# Substitutions in a nanobody directed at an HTH luxR-type domain

The target was an HTH luxR-type domain-containing protein from the Terrabacteria group.

Target sequence: MKENEYTHKPLLTKREREVFELLVQDKTTKEIASELFISEKTVRNHISNAMQKLGVKGRSQAVVELLRMGELKL

Starting nanobody (VHH), numbered sequentially along the chain: EVQLVESGGGLVQPGGSLRLSCAASGFTIINGDYIGWVRRAPGKGEELVARIYTGVGYTSYADSVKGRFTISADISKNTAYLQMNSLRVEDTAVYYCAKLEPLGIPGRFRVEYWGQGTLVTVSS

Here is the predicted structure of the unmutated complex.
């Protein structure tokens, strides 16, 4: 009977996770864009989309909540 | 002692609705807890159908119930809920409330505490 582990779809998409993983390394939007081969606007859109899903107003709070939720690791 | 006590199960016709409750004791549902509902049907295994992260209130659902089930929590009553609408025969199962622990891999959870279960039967 007892499975003890379960999987659900993560809050962050793959690209959103890549962006936030670099944010926790103290990378700037420009550095993230360069590393991921996307525009700075696209980086900001990924951050904004994650913030909207979380219902938070700032990227710092988003990082804190994502870490607490287990969606992001240091 | 941590306890999760489910209620609200029963017999309902297809297309009907039920609301399950999960009263917690031995801990307080506050910001930062994961609560979920796992169902088990004979011959079909176990499925985490819904979870809520009580901090910012983020919810997630299995594809099989998305759009029909809604999980919520009322911190003042230390209780979580599962609203089940548009019920189908396939939703027949024992529904367990569970306190979940994230495993550090996105989307993966371990059950920290199980409730005793409440039976939902969807039948004509």
């Amino acid at each position: 009977m007892k499975e003890n582990e379960y999987t659900h779809k993560p809050l962050l998409t793959k690209r959103e996770r890549e962006v936030f993983e670099l944010l926790v390394q103290d990378k700037t939007t420009k550095e993230i864009a360069s590393e991921l081969f996307i525009s700075e606007k696209t980086v900001r859109n990924h951050i904004s989309n994650a913030m909207q899903k979380l219902g938070v107003k700032g990227r710092s709070q988003a990082v804190v909540e994502l870490l607490r939720m287990g969606e992001l690791k240091l | 002692e941590v306890q999760l006590v489910e209620s609200g199960g029963g017999l309902v016709q297809p297309g009907g609705s039920l609301r399950l409750s999960c009263a917690a004791s031995g801990f307080t549902i506050i910001n930062g807890d994961y609560i979920g509902w796992v169902r088990r049907a004979p011959g079909k295994g176990e499925e985490l159908v819904a979870r809520i992260y009580t901090g910012v209130g983020y919810t997630s659902y299995a594809d099989s119930v998305k759009g029909r089930f809604t999980i919520s929590a009322d911190i003042s009553k230390n209780t979580a809920y599962l609203q089940m609408n548009s019920l189908r025969v396939e939703d027949t199962a024992v529904y367990y409330c569970a306190k979940l622990e994230p495993l550090g891999i996105p989307g993966r959870f371990r059950v920290e505490y199980w409730g005793q279960g409440t039976l939902v039967t969807v039948s004509s």

All structures described here, and every gain, loss or lack of change in binding, were computed rather than measured.

## 1. Variant E101K

The substitution modeled first was E101K, and it appeared to enhance binding. Neither the original glutamate nor the lysine at this CDR3 position held a steady contact with the target, so the contacts did not explain the gain. Reversing the charge may have altered longer-range electrostatics or the conformation of the loop. The variant became the running best.

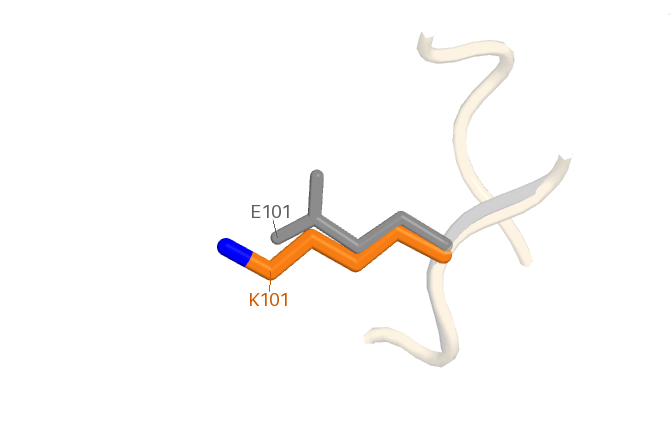
E101K, with the old side chain in gray and the new one in orange; target residues, blue in close-ups, are too distant to be drawn here. Each close-up shows one of several predicted models, with close polar atoms joined by dashes; the text follows the consensus of the predictions, so the two can differ.

## 2. Variant G107T/R108F

The binder bearing G107T and R108F was predicted to bind far worse than the running best. In CDR3, Gly107 had shared a backbone hydrogen bond with target His8, and Arg108 had formed a salt bridge with target Glu5. The variant could not be placed reliably on the target. Phenylalanine cannot form that salt bridge, and a branched threonine may have strained the backbone pairing, but the two effects could not be separated.

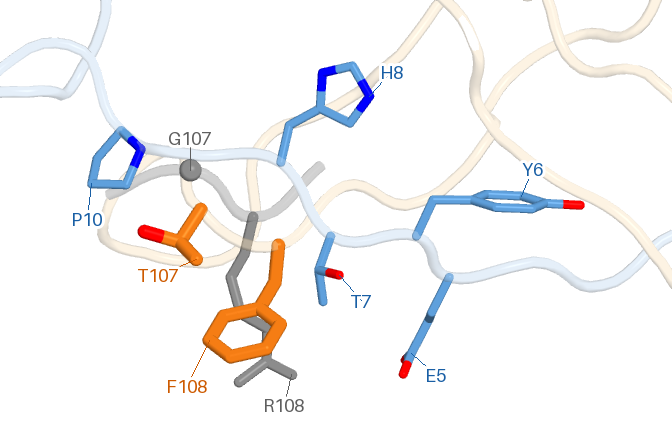
G107T and R108F beside target Glu5, Tyr6, Thr7, His8 and Pro10.

## 3. Variant I30T/Y34N

Carrying I30T and Y34N in CDR1, the nanobody was expected to be a far stronger binder than the running best. Position 30 had no stable target contact before or after. Tyr34 had rested against target Met69 and hydrogen-bonded to its backbone, whereas the smaller Asn34 bonded to the backbone of target Arg68.

Elsewhere, binder Tyr53, Ser60 and Pro102 gained packing against target Glu65, His8 and Gly70, respectively. Binder Arg51 lost its contacts with target His8 and Lys9, and binder Val56 parted from target Leu54. Removing the bulky ring may have let the interface settle differently, although neither substitution was tested alone. Both were carried forward.

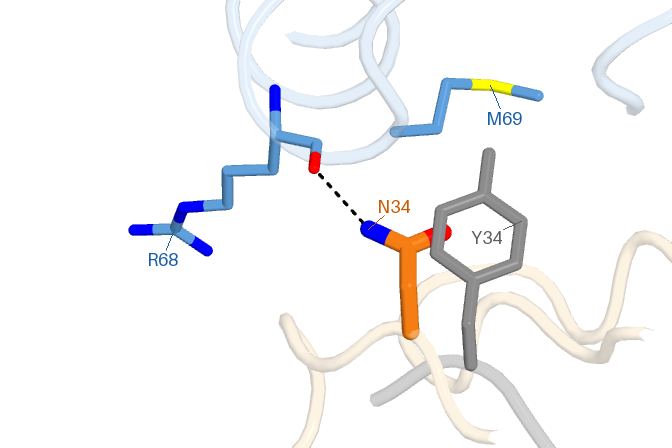
Y34N beside target Arg68 and Met69.

## 4. Variant T54I

With T54I, the complex was predicted to form more readily. This CDR2 position made no persistent target contact as either residue. Binder Pro102 shifted from target Gly70 to Met69, and framework Trp114 gained packing against target Lys2, while binder Asn34 lost its hydrogen bond to target Arg68. The benefit was presumably indirect, perhaps arising from the way the more hydrophobic isoleucine supported its loop. The substitution joined the running best.

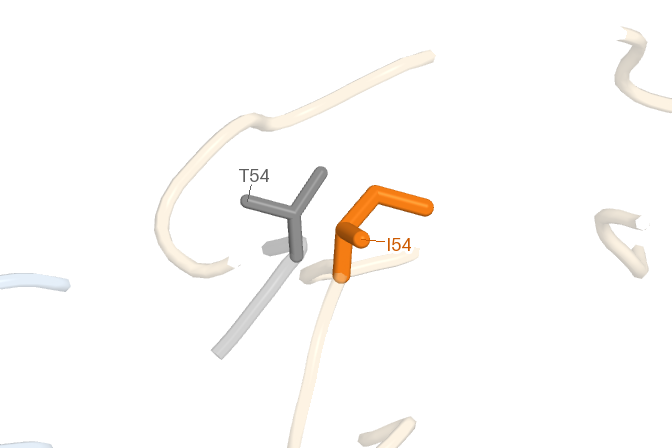
T54I, with no target residue near enough to be shown.

## 5. Variant Y53G

Y53G was classified as sharply reducing predicted affinity. Tyr53 of CDR2 had hydrogen-bonded to target Glu65 and lain against Glu65, Arg68 and Met69 on a target helix. With glycine, no dependable binding arrangement emerged. Deleting the side chain probably cost both a broad packing surface and a polar anchor, and may also have loosened the loop.

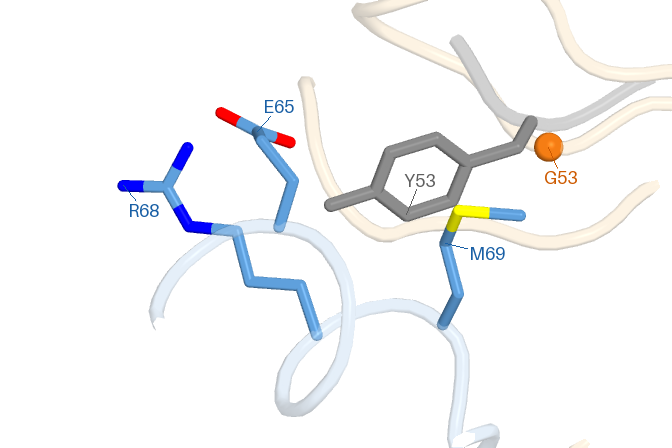
Y53G beside target Glu65, Arg68 and Met69.

## 6. Variant G32L/P106A

G32L and P106A were modeled together, and they appeared to impair binding severely. In CDR1, Leu32 packed against target Arg68, which glycine had only grazed. In CDR3, Pro106 had nestled against target Pro10, Arg17 and Glu71, whereas alanine made only glancing contacts.

New hydrogen bonds formed elsewhere, but binder Val111 lost its backbone pairing with target Asn4, and binder Pro102 and Trp114 lost their packing against target Met69 and Lys2. Removing the rigid proline may have unsettled CDR3, although the leucine could also have contributed.

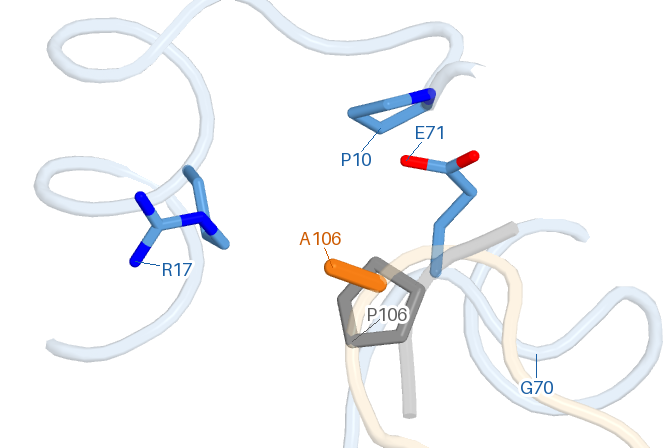
P106A beside target Pro10, Arg17, Gly70 and Glu71.

## 7. Variant Y53R

The binder bearing Y53R was computed to hold the target far less well than the running best. The tyrosine's contacts with the target helix gave way to a complex too uncertain to interpret. Arginine could in principle pair with target Glu65, but it would also bring positive charge near target Arg68, and its flexible chain was probably a poor replacement for the flat ring.

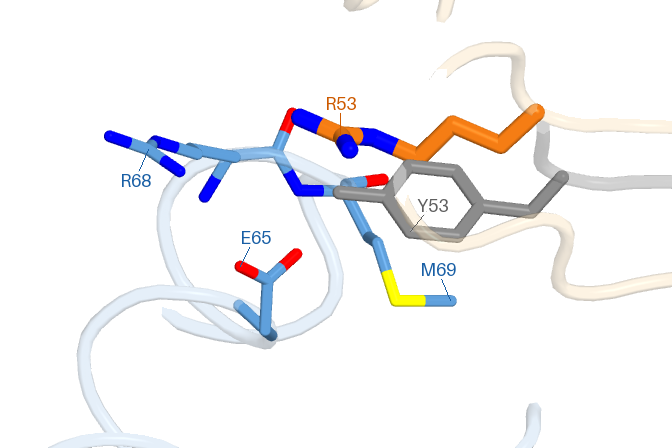
Y53R with target Glu65, Arg68 and Met69.

## 8. Variant N34H

Carrying N34H, the nanobody was predicted to be a weaker binder than the running best. Asn34 had no steady target contact at this stage, whereas histidine leaned against target Met69, as the original tyrosine had. The added contact thus brought no benefit. A preference for a small side chain over a ring at this CDR1 position would fit both this result and variant 3.

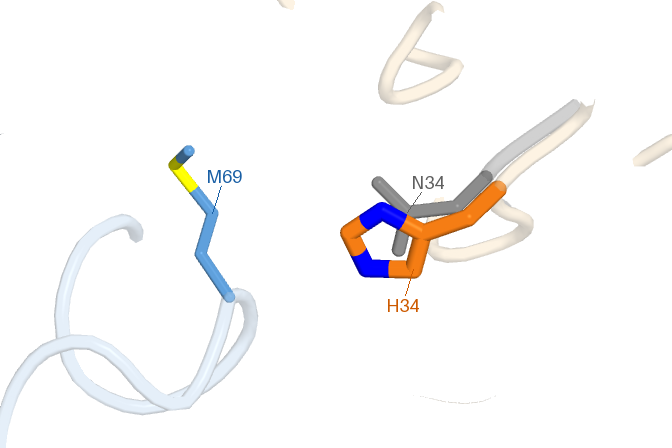
N34H beside target Met69.

## 9. Variant V56E

After V56E, the modeled complex formed far less readily. Binder Val56, in CDR2, had packed against target Glu65, and the variant had no well-defined position on the target. Placing a carboxylate beside that glutamate probably introduced repulsion, along with the cost of partly burying a charge.

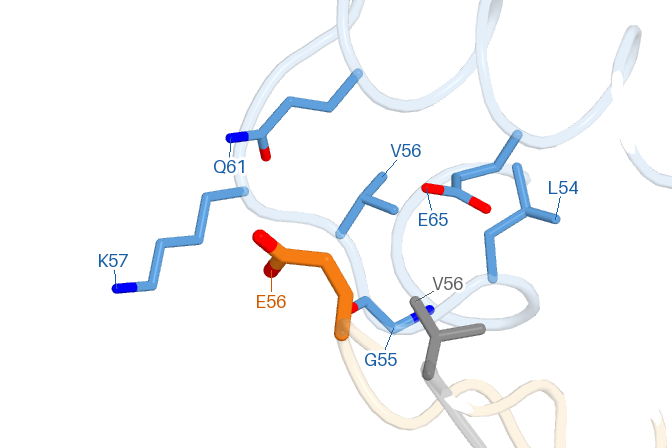
Binder V56E among target Leu54, Gly55, Val56, Lys57, Gln61 and Glu65.

## 10. Variant Y58N

The calculations classed Y58N as strongly affinity-reducing. Tyr58 of CDR2 had spanned target Leu11 and Met69, while asparagine retained only the Met69 contact. The short, polar amide apparently could not cover the hydrophobic surface that the aromatic ring had bridged.

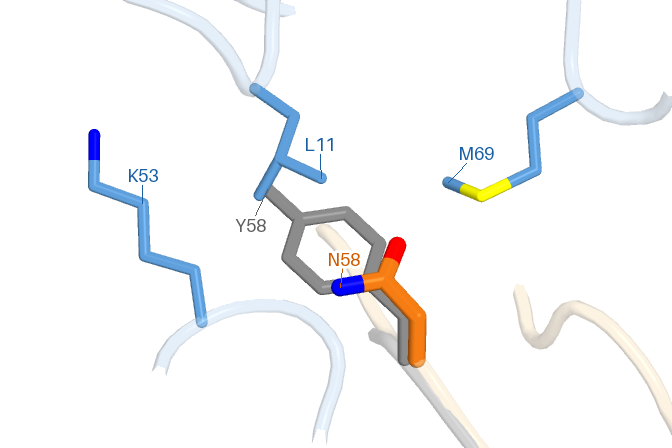
Y58N beside target Leu11, Lys53 and Met69.

## 11. Variant G32K

When G32K was modeled, it appeared to impair binding. Gly32 had only brushed target Arg68, whereas lysine lay against it and brought two positive charges together. Binder Asn34 and Arg51 gained hydrogen bonds to the target backbone, but binder Arg108 lost its salt bridge with target Glu5, and binder Pro106 lost contact with target Glu71. Repulsion and these CDR3 losses plausibly outweighed the gains.

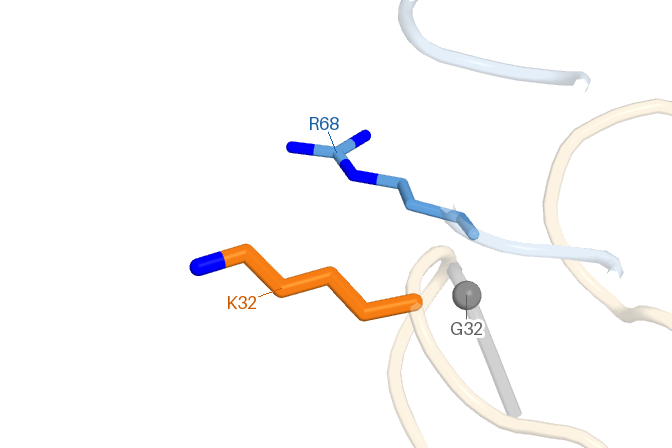
G32K beside target Arg68.

## 12. Variant Y53W

The binder bearing Y53W was expected to bind far worse than the running best. Tryptophan kept the packing against target Met69 but lost the hydrogen bond to target Glu65 and the packing against both Glu65 and Arg68. Aromatic character alone therefore seemed insufficient. Together with the glycine and arginine variants, this suggested that the site suited the particular size and hydroxyl placement of tyrosine.

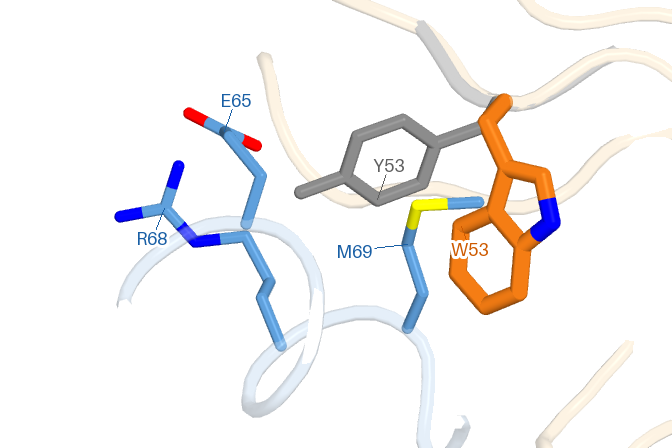
Y53W next to target Glu65, Arg68 and Met69.

## 13. Variant V56P

Carrying V56P, the nanobody was predicted to bind about as well as the running best. Proline preserved the contact with target Glu65 and added packing against target Leu54 and the target's own Val56, without a clear benefit. Set beside V56E, this suggested that the position accepted compact, nonpolar side chains. The running best kept its valine.

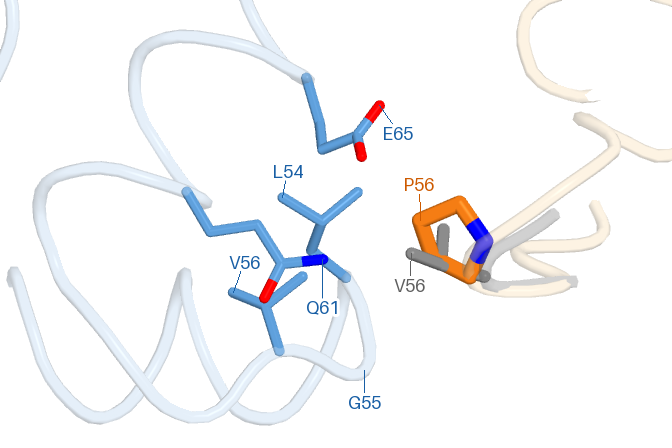
Binder V56P among target Leu54, Gly55, Val56, Gln61 and Glu65.

## 14. Variant P106Y/F109I

With P106Y and F109I, the complex was computed to form much less readily. Binder Pro106 had fitted against target Pro10, Arg17 and Glu71, and the backbone of binder Phe109 had paired with that of target Tyr6. No trustworthy geometry was obtained for the variant. Tyrosine may have crowded the proline's site, or the branched isoleucine may have disturbed CDR3, but the loss could not be assigned to either.

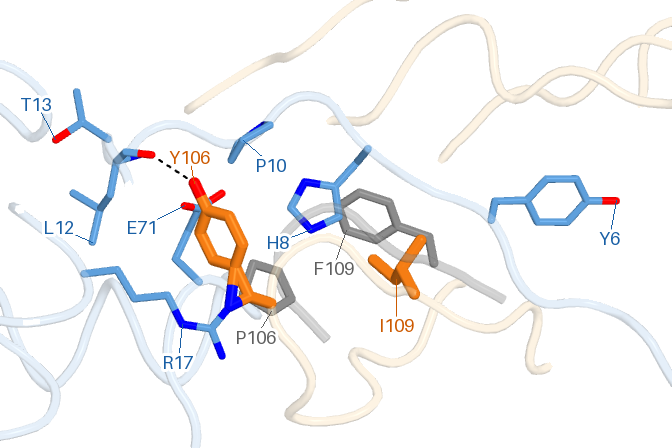
P106Y and F109I with target residues including Tyr6, His8, Pro10, Arg17 and Glu71.

## 15. Variant P106R

P106R was classified as greatly lowering predicted affinity. Arginine still touched target Arg17, now with like charges close together, and gained a backbone hydrogen bond to target Gly70, but it gave up the packing against target Pro10 and Glu71. As in variant 6, binder Pro102, Val111 and Trp114 also lost contacts. This single substitution implicated position 106 directly, probably through both repulsion and the loss of proline's compact, constrained shape.

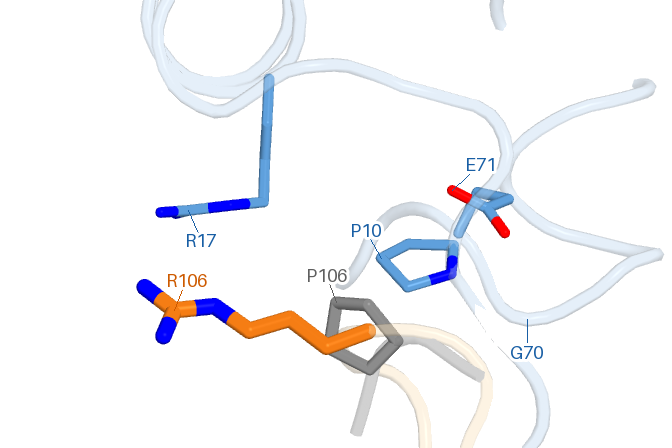
P106R beside target Pro10, Arg17, Gly70 and Glu71.

## 16. Variant N31D

N31D, once modeled, appeared to leave binding essentially unaffected. Asn31 of CDR1 had made only marginal contact with target Arg68, whereas Asp31 hydrogen-bonded to it through the binder backbone. The new carboxylate formed no salt bridge, which may explain why a complementary charge brought no evident gain. The substitution was not retained.

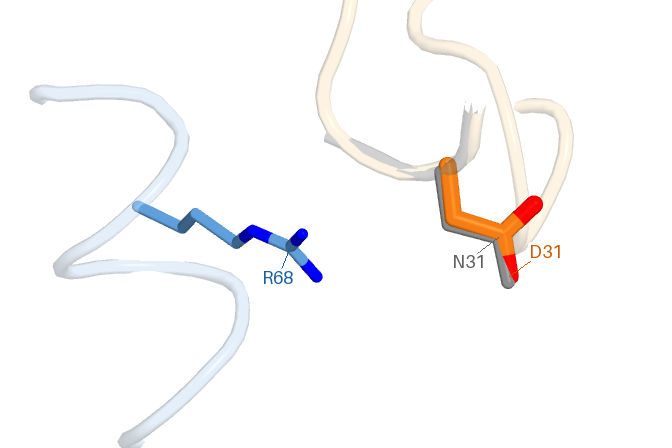
N31D beside target Arg68.

## The resulting design and the preferences of the target

The best design overall was variant 4, which combined I30T, Y34N, T54I and E101K. It was predicted to bind far better than the starting nanobody, with a confidently modeled interface.

Final sequence: EVQLVESGGGLVQPGGSLRLSCAASGFTITNGDNIGWVRRAPGKGEELVARIYIGVGYTSYADSVKGRFTISADISKNTAYLQMNSLRVEDTAVYYCAKLKPLGIPGRFRVEYWGQGTLVTVSS

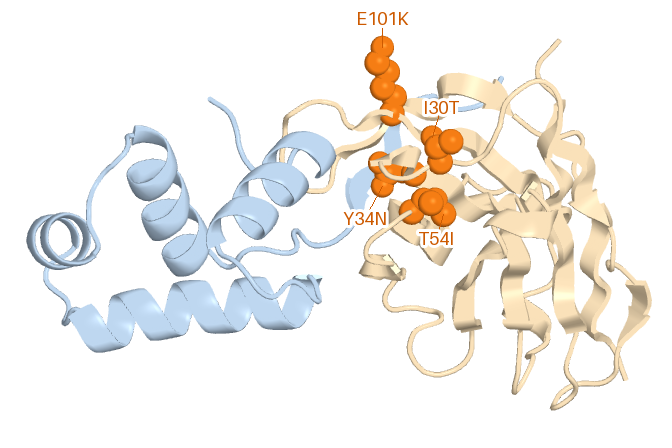
The whole final complex, with the target in pale blue, the binder in pale orange and side chains that differ from the start as orange spheres.

None of the retained substitutions made a steady target contact in the final model, so their benefit was probably indirect. One part of the interface engaged the target's N-terminal strand. Binder Gly107, Phe109 and Val111 paired through their backbones with target His8, Tyr6 and Asn4, while binder Arg108 supplied a positive charge for target Glu5. Framework Val38, Glu46, Leu48 and Trp114 gathered around target Tyr6. The other part centered on CDR2, which covered target Glu65, Arg68 and Met69.

The predictions favored keeping that CDR3 segment intact, with proline at binder position 106. In CDR2 they favored tyrosine at 53, a large ring such as tyrosine at 58 and a compact nonpolar residue at 56. In CDR1 they leaned toward small residues, glycine at 32 and asparagine at 34. They disfavored positive charge beside target Arg17 or Arg68, negative charge beside target Glu65, and added bulk at binder positions 32 and 34, even where it created a new contact.